Antibody mutations at the surface of an AsnC/Lrp ligand-binding domain

This site asks an antibody to cover a helix and a neighbouring strand, where charged side chains, exposed backbone and small hydrophobic patches lie close together. Burying the greasy parts means also finding partners for the polar groups that lose their water. The target was a bacterial transcription regulator, an AsnC/Lrp ligand binding domain-containing protein, and the binder was an antibody Fv. All structures and outcomes here were computed rather than measured, so real binding may differ.

Target sequence: MIGLILLRLEAGKEEAVLAKIKDIKGVNKVQAVFGRWDLVATVEAQDLNALTSLVIKNIRAIDGVSATETLVSTAL

Starting design: VH: QVQLVQSGAEVKKPGASVKVSCKAFGYTFLDYIIHWVRQAPGQGLEWVGWIDPEKGTTKYAQKFQGRVTMTRDTSISTAYMELSRLRSDDTAVYYCARAGSDDGYEWYDVWGQGTMVTVSS VL: DIQMTQSPSSVSASVGDRVTIACRASQDINDNLNWYQQRPGKAPQLLIYAADNLESGVPSRFSGSGSGTDFTLTINSLQPEDFATYYCQQTLDVRLTFGGGTKLEIK

Computed backbone of the complex, before any changes:
Amino acid sequence: MIGLILLRLEAGKEEAVLAKIKDIKGVNKVQAVFGRWDLVATVEAQDLNALTSLVIKNIRAIDGVSATETLVSTAL
Amino acid sequence: QVQLVQSGAEVKKPGASVKVSCKAFGYTFLDYIIHWVRQAPGQGLEWVGWIDPEKGTTKYAQKFQGRVTMTRDTSISTAYMELSRLRSDDTAVYYCARAGSDDGYEWYDVWGQGTMVTVSS
Amino acid sequence: DIQMTQSPSSVSASVGDRVTIACRASQDINDNLNWYQQRPGKAPQLLIYAADNLESGVPSRFSGSGSGTDFTLTINSLQPEDFATYYCQQTLDVRLTFGGGTKLEIK
């Protein structure tokens, strides 16, 4: 399954976070965006539980990440 | 039955350190993050930080950075919080809590009974 | 950090009353809000997660509502066992924060 993880970053930490998040298994793509959020990460995981665990244990643990929100893709 | 059991009450002098233990029962210890939350007498809840028992990674509230260390011993399913250079305003009940999660949300679904730490001269 | 403000700080009510408790976030947290109940001398217990989802085993007289910055906990038909302090918690920021609590006293 695919999730979009919205990330808000601490100022000055953008490059360091990008370097770390790209190395996380299951993170397929990371894009900088404009607006309330700084990055959008496209994450592939086996199920919602695995996706949530990856966000909480790996992404939210990165120094420089201040907030995250998880959007789960649906079939339309 | 899922349970967190904490070590007993501690009385410390200013400048000392305290190490509180939190032993997990009835679930796979490595699967869940453990948070630490404290409560001064008559006050609200204050987040201290968390540890991932699988990897040993931690995150601390900025207020405690440099004074708190969270560790675990996976062989006995036990998390630890050590707070150094204690002050009288560190007097509180310290709770460990297991983080449940689903659908991108997180909550504390199991709490330890609390450990009273009293810091007095 | 995201600051959480609860109101009122205390409320006194009778058995059978409807009580509402407010929680306001300093910024938009969407629905990333939990409610906990803490009875005197006990550890907190989860009541509601993700703004309006009732935890298993929690009586249906409890409900949560709100999104963005303004949230409420409602207790319909207050019972004697509901004497407790209630805390909201935001989970959007990685540095979690709690509201100051609302103490519910039964008349």
């Amino acid at each position: 399954m695919i999730g979009l993880i919205l990330l808000r970053l601490e100022a000055g930490k953008e490059e360091a976070v990008l370097a770390k998040i790209k190395d996380i298994k299951g993170v397929n793509k990371v894009q900088a965006v404009f607006g309330r959020w700084d990055l959008v990460a496209t994450v592939e995981a086996q199920d919602l539980n695995a996706l949530t665990s990856l966000v909480i244990k790996n992404i939210r643990a990165i120094d420089g990440v201040s907030a995250t929100e998880t959007l789960v893709s649906t079939a339309l | 039955q899922v349970q967190l059991v904490q070590s007993g009450a501690e009385v410390k002098k200013p400048g000392a350190s305290v190490k509180v233990s939190c032993k997990a029962f009835g679930y796979t210890f490595l699967d869940y993050i453990i948070h630490w939350v404290r409560q001064a007498p008559g006050q609200g809840l204050e987040w201290v930080g968390w540890i991932d028992p699988e990897k040993g990674t931690t995150k601390y509230a900025q207020k405690f950075q440099g004074r708190v260390t969270m560790t675990r011993d996976t062989s006995i399913s036990t998390a630890y919080m050590e707070l150094s250079r204690l002050r009288s305003d560190d007097t509180a009940v310290y709770y460990c809590a297991r983080a449940g999660s689903d659908d991108g949300y997180e909550w504390y679904d199991v709490w330890g009974q609390g450990t009273m730490v009293t810091v007095s001269s | 950090d995201i600051q959480m403000t609860q109101s009122p700080s205390s409320v006194s009510a009778s058995v059978g009353d409807r009580v509402t408790i407010a929680c306001r976030a300093s910024q938009d947290i969407n629905d990333n809000l939990n409610w906990y109940q803490q009875r005197p001398g006990k550890a907190p217990q989860l009541l509601i997660y993700a703004a309006d989802n009732l935890e298993s085993g929690v009586p249906s007289r409890f409900s949560g509502s709100g999104s963005g910055t303004d949230f409420t906990l409602t207790i319909n038909s207050l019972q004697p066992e509901d004497f407790a302090t209630y805390y909201c918690q935001q989970t959007l920021d990685v540095r979690l924060t709690f509201g100051g609590g609302t103490k519910l006293e039964i008349k």

H: and L: mark the antibody's heavy and light chains, and unprefixed residues belong to the target. Numbering runs sequentially along each chain. Each variant was compared with the working design, meaning the best one up to that point.

For H:K55E, predicted affinity was similar to that of the starting design. H:Lys55 in CDR-H2 only grazed Asn58, and glutamate made no lasting contact. H:Asp103 lost its backbone hydrogen bond to Thr52, but the charge reversal seemed too peripheral to matter. Lysine stayed.

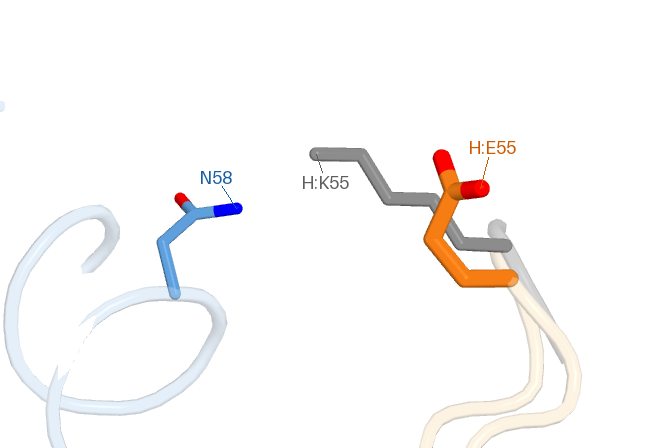
H:K55E beside Asn58, with the old side chain in gray, the new one in orange and the target in blue. Throughout, dashed lines are the polar contacts of just the one model drawn; the discussion ignores those that don't recur across predictions.

With L:V94K, affinity was expected to fall sharply. L:Val94 in CDR-L3 had nestled against Arg60, Val65 and Ser66, its backbone hydrogen-bonded to that of Ser66. The variant could not be placed reliably on the target, possibly because a long side chain did not fit where compact valine had sat.

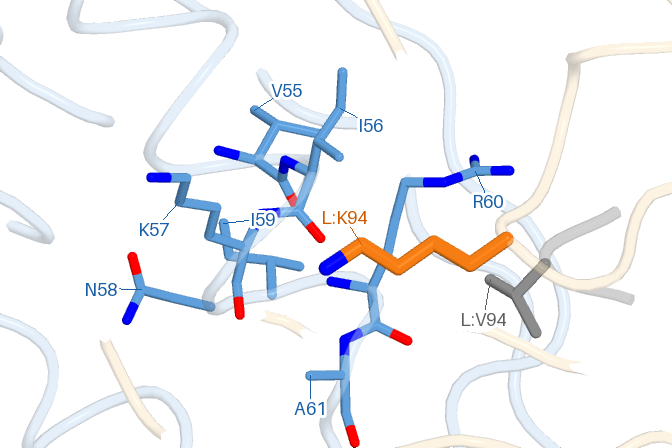
L:V94K laid onto the earlier design's pose, with target residues Val55 through Ala61.

As for L:N32Y, it was predicted to bind more tightly. L:Asn32 in CDR-L1 had hardly reached Glu69, whereas tyrosine lay against it and hydrogen-bonded to the Thr70 backbone. The close approach of the like charges L:Asp31 and Glu69 also disappeared. Tyrosine probably helped by combining a packing surface with a polar tip long enough to reach the strand. This became the working design.

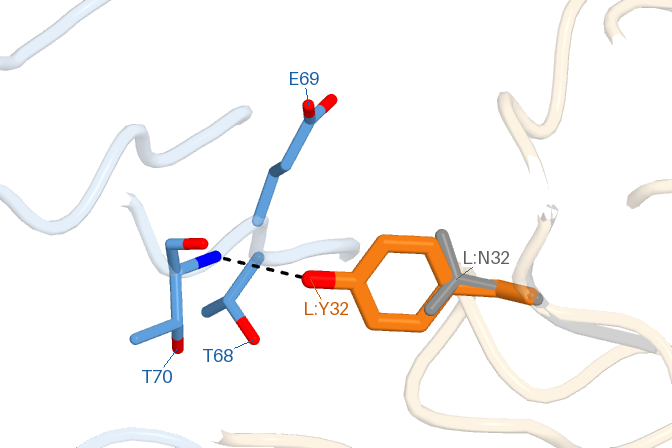
L:N32Y with Thr68, Glu69 and Thr70.

Modelling L:V94Q suggested far poorer binding. Valine's fit against Arg60, Val65 and Ser66 gave way to an uncertain binding arrangement. Glutamine is neutral, so positive charge alone was unlikely to explain the trouble at this position.

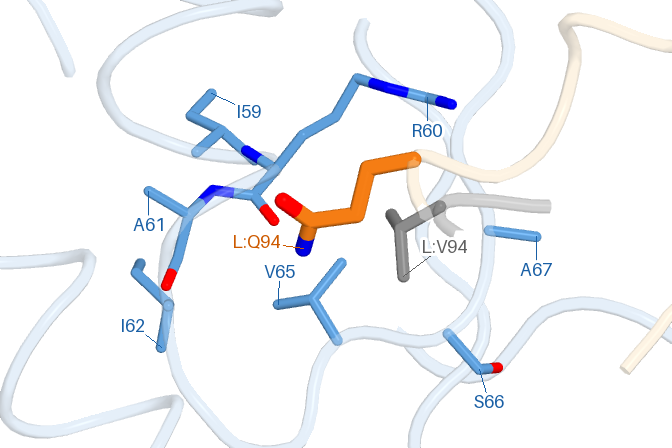
L:V94Q laid onto the earlier design's pose, near Arg60, Val65 and Ser66.

The H:L30T variant had about the same predicted affinity as the working design. Leucine and threonine each just brushed Lys57 from CDR-H1, so this side chain apparently contributed little. The salt bridge from L:Arg95 to Glu10 was lost without evident cost, and leucine was retained.

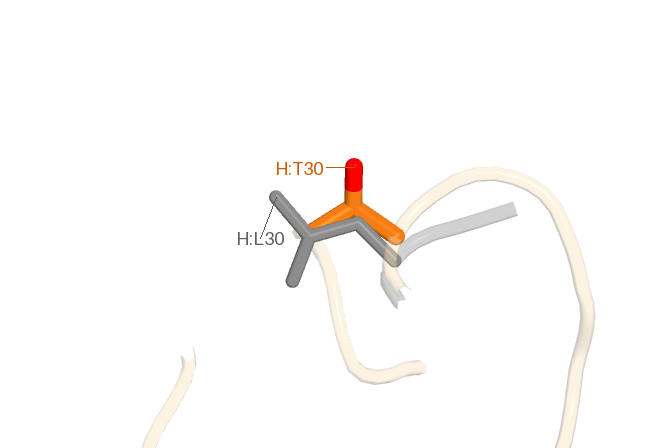
H:L30T, with no target residue near enough to draw.

Once the binder carried L:L92A, its computed affinity dropped steeply. L:Leu92 in CDR-L3 had packed against Trp37 and Ala67. Alanine preserved the backbone hydrogen bonds to Arg60 and Thr68 but gave up that packing, which suggests that those bonds could not make up for the missing hydrophobic contact.

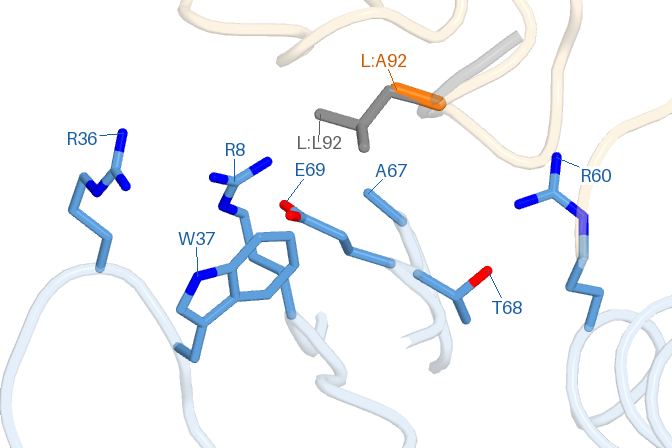
L:L92A among target residues including Trp37, Arg60, Ala67 and Thr68.

L:V94K, now in the design containing L:Tyr32, was again predicted to bind much more loosely. No dependable pose replaced valine's contacts with Arg60, Val65 and Ser66. The improved CDR-L1 evidently could not compensate.

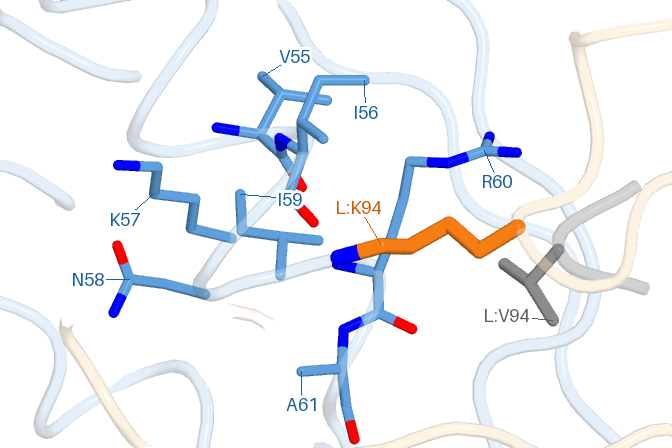
L:V94K overlaid on the working design's pose, alongside Val55 through Ala61.

The prediction for H:W50I pointed to far weaker binding. H:Trp50 in CDR-H2 had rested on Ala61, while isoleucine held no steady contact. Packing of H:Asp52 against Lys57 and of L:Leu92 against Trp37 went too. The broad indole ring may both span the gap to the target and help seat the two chains, and it stayed.

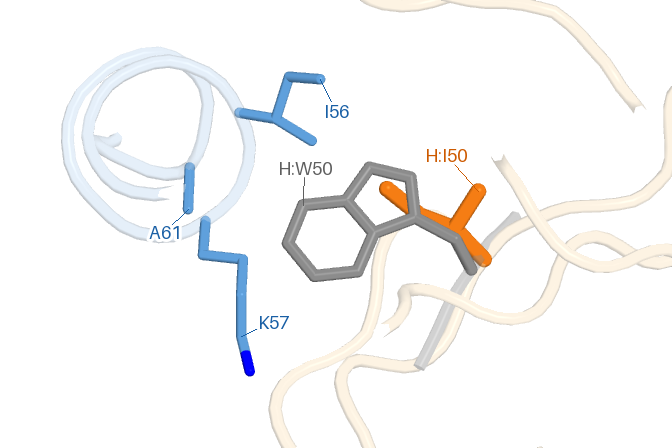
H:W50I with Ile56, Lys57 and Ala61.

For H:K55N, modelled affinity was much the same. Asparagine dropped lysine's glancing contact with Asn58 and was not adopted. Positive, negative and neutral residues had now fared alike here, as one would expect at the rim of an interface.

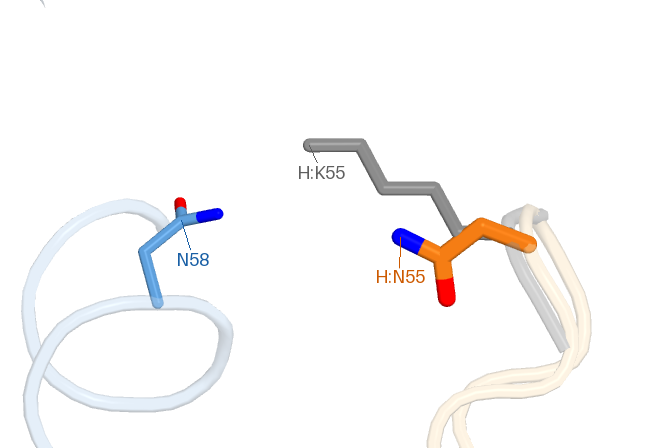
H:K55N beside Asn58.

With H:L30D, affinity was expected to hold steady. Where leucine had only skimmed Lys57, aspartate made a backbone hydrogen bond to it. Such a bond needs no particular side chain, which may be why the added acid brought no advantage. The working design was unchanged.

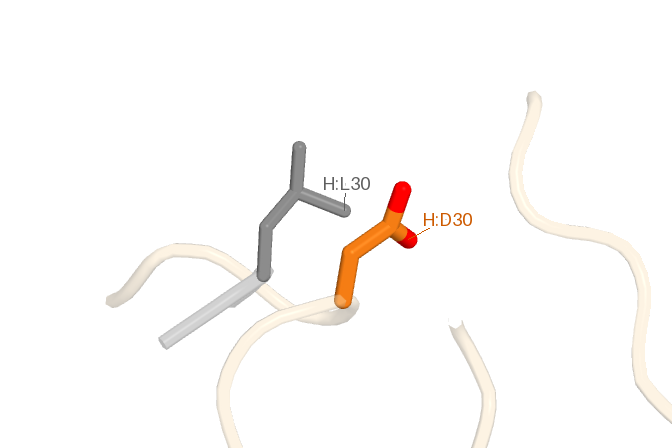
H:L30D, with no target residue within drawing range.

In the case of L:T91W, looser binding was predicted. Both residues made the same backbone hydrogen bond from CDR-L3 to Arg60. Elsewhere, H:Glu106 gained a salt bridge to Arg60 while H:Asp103 lost its backbone hydrogen bond to Thr52. The bulky ring may have disturbed CDR-H3, though this exchange does not clearly explain the decline. Threonine stayed.

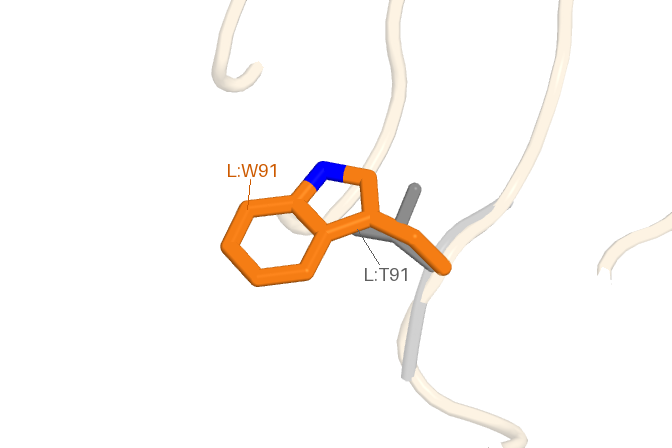
L:T91W, with no target residue close enough to show.

Modelling H:Y108L suggested better binding. Neither tyrosine nor leucine at this CDR-H3 position kept up any contact with the target, so the contacts do not explain the gain. An effect on the loop's shape is one possibility. The mutation joined L:N32Y in the working design.

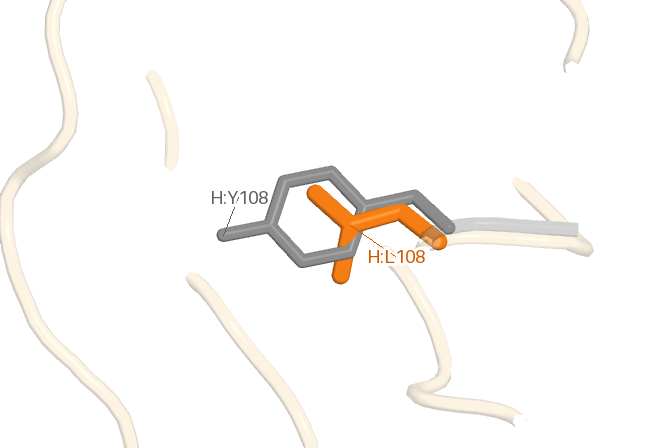
H:Y108L, with no target residue near enough to draw.

The L:V94M variant had far lower predicted affinity. Valine's packing and backbone pairing were again replaced by an unreliable pose. Because methionine is hydrophobic, greasiness alone seemed insufficient, and valine's short, branched shape looked like the important feature.

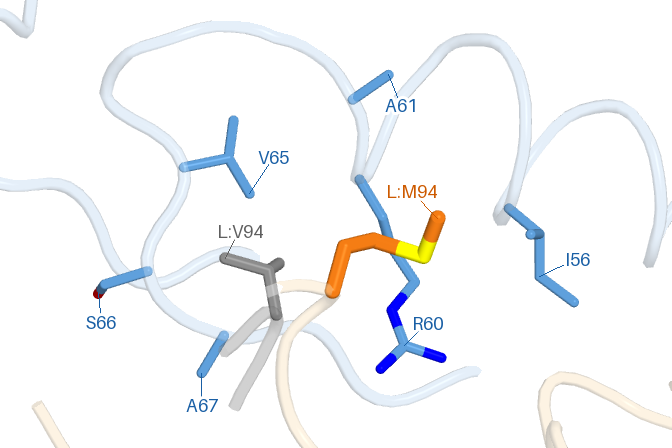
L:V94M among target residues including Arg60, Val65 and Ser66.

With H:S101Y in place, affinity was expected to rise. H:Ser101 in CDR-H3 had made only faint contact with Asn49, Thr52 and Ile56. Tyrosine packed against these and Ser53, and formed a backbone hydrogen bond to Asn49. Its neighbour H:Asp102 also settled against Asn49 and hydrogen-bonded to that residue's backbone. The ring probably covered a helix face that serine was too small to use, and the mutation was carried forward.

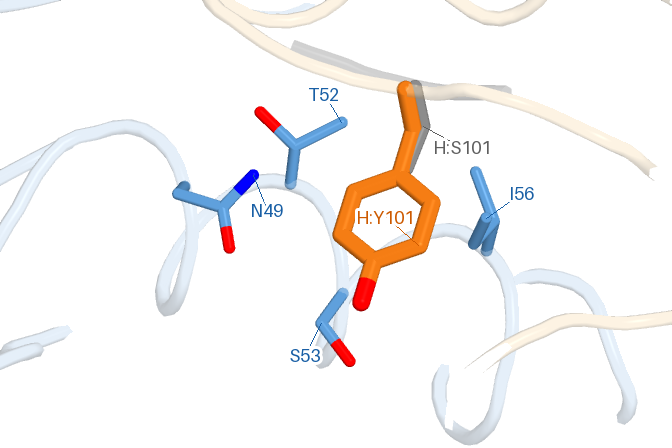
H:S101Y with Asn49, Thr52, Ser53 and Ile56.

As for H:D52Q, it was predicted to bind much like the working design. Glutamine still lay against Lys57 from CDR-H2, but traded aspartate's salt bridge for a hydrogen bond to the lysine's backbone. Also lost were the H:Glu54 salt bridge to Lys57, H:Tyr101 packing against Ile56 and the H:Asp102 hydrogen bond to Asn49. In return, H:Thr57 met Ala61 and H:Glu106 formed a salt bridge with Arg60. The changes seemed to cancel, and aspartate stayed.

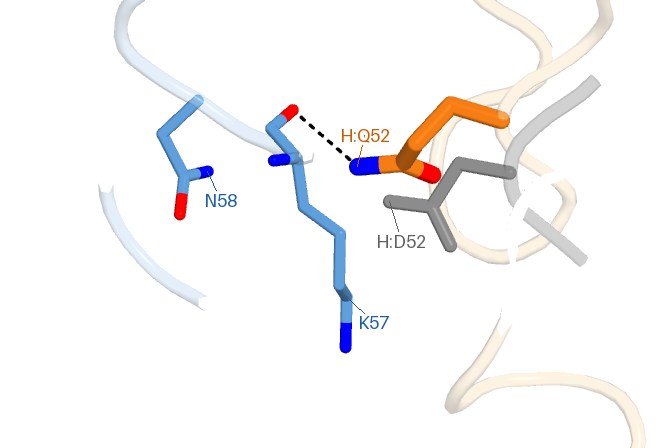
H:D52Q with Lys57 and Asn58.

The calculation for L:T91S indicated essentially unchanged binding. Serine kept the backbone hydrogen bond to Arg60, so threonine's methyl group appeared dispensable. Together with the tryptophan result, this suggested a position suited to small residues. Threonine was retained.

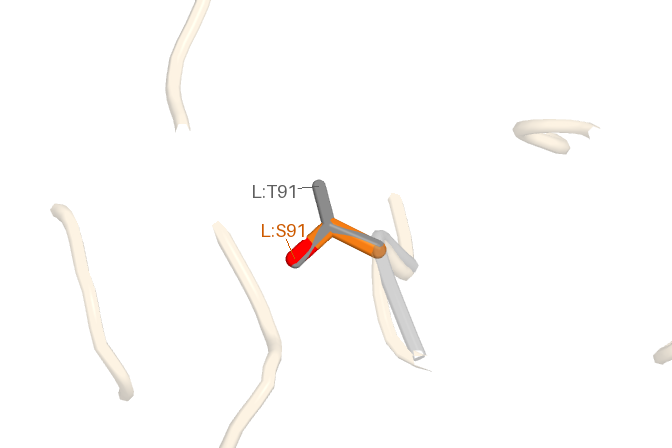
L:T91S, with no target residue within drawing range.

For L:V94R, predicted affinity was far lower. Arginine yielded no trustworthy pose in place of valine's seat against Arg60, Val65 and Ser66. Repulsion from Arg60 may have contributed, but length was the feature it shared with lysine, glutamine and methionine.

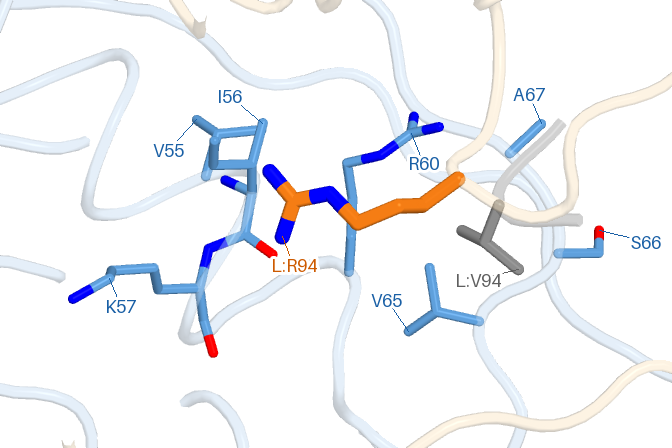
L:V94R laid onto the earlier design's pose, near Ile56, Arg60, Val65 and Ser66.

With H:D52E, affinity was expected to stay level. Glutamate preserved both the packing and the salt bridge with Lys57, so the extra length seemed easily accommodated. H:Trp50 gained packing against Arg60, H:Thr57 against Ala61, and H:Glu106 formed a salt bridge with Arg60. These additions brought no clear benefit, and the mutation was not kept.

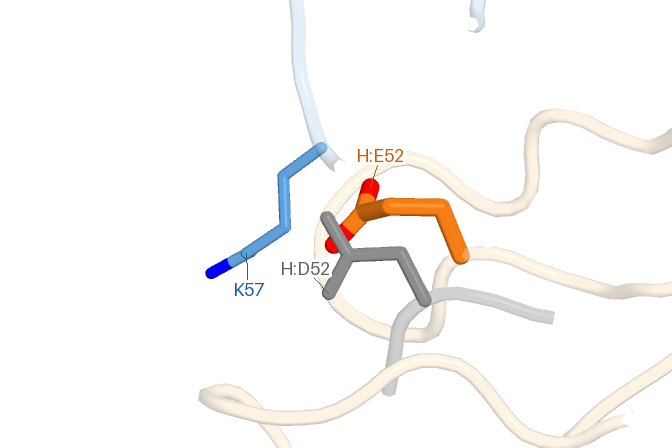
H:D52E beside Lys57.

The best design overall combined L:N32Y, H:Y108L and H:S101Y. It had a confidently modelled interface and was predicted to bind far better than the start.

Final design: VH: QVQLVQSGAEVKKPGASVKVSCKAFGYTFLDYIIHWVRQAPGQGLEWVGWIDPEKGTTKYAQKFQGRVTMTRDTSISTAYMELSRLRSDDTAVYYCARAGYDDGYEWLDVWGQGTMVTVSS VL: DIQMTQSPSSVSASVGDRVTIACRASQDINDYLNWYQQRPGKAPQLLIYAADNLESGVPSRFSGSGSGTDFTLTINSLQPEDFATYYCQQTLDVRLTFGGGTKLEIK

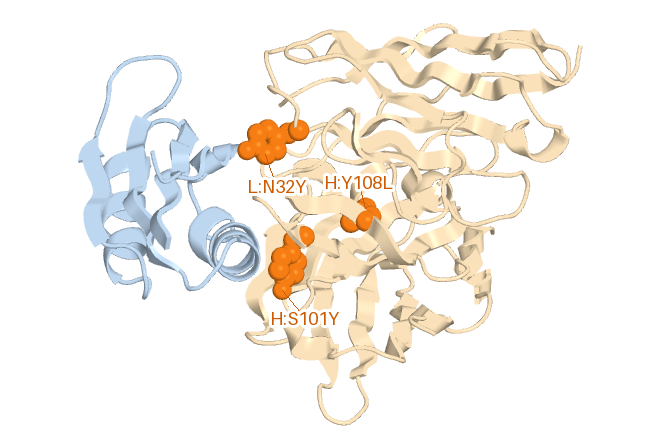
The final complex, with the target in pale blue, the binder in pale orange and the side chains that differ from the start as orange spheres.

On the strand side of this target, the predictions favor CDR-L3 backbone pairing with Ser66 and Thr68, supported by closely fitting hydrophobic side chains. That means compact L:Val94 against Arg60 and Val65, and L:Leu92 reaching Trp37 and Ala67. They also favor aromatics where there is a surface to cover: L:Tyr32 over Glu69 with a hydrogen bond to Thr70, H:Tyr101 along the helix from Asn49 to Ile56, and H:Trp50 on Ala61. Leucine is preferred to tyrosine at H:108, for reasons the contacts leave open.

Around Lys57 and Asn58 the predictions are more permissive, accepting aspartate, glutamate or glutamine at H:52 and each residue tried at H:30 and H:55. What they disfavor is a long side chain at L:94, whether charged, polar or hydrophobic, a bulky ring at L:91, and trimming away the packing of L:Leu92 or H:Trp50.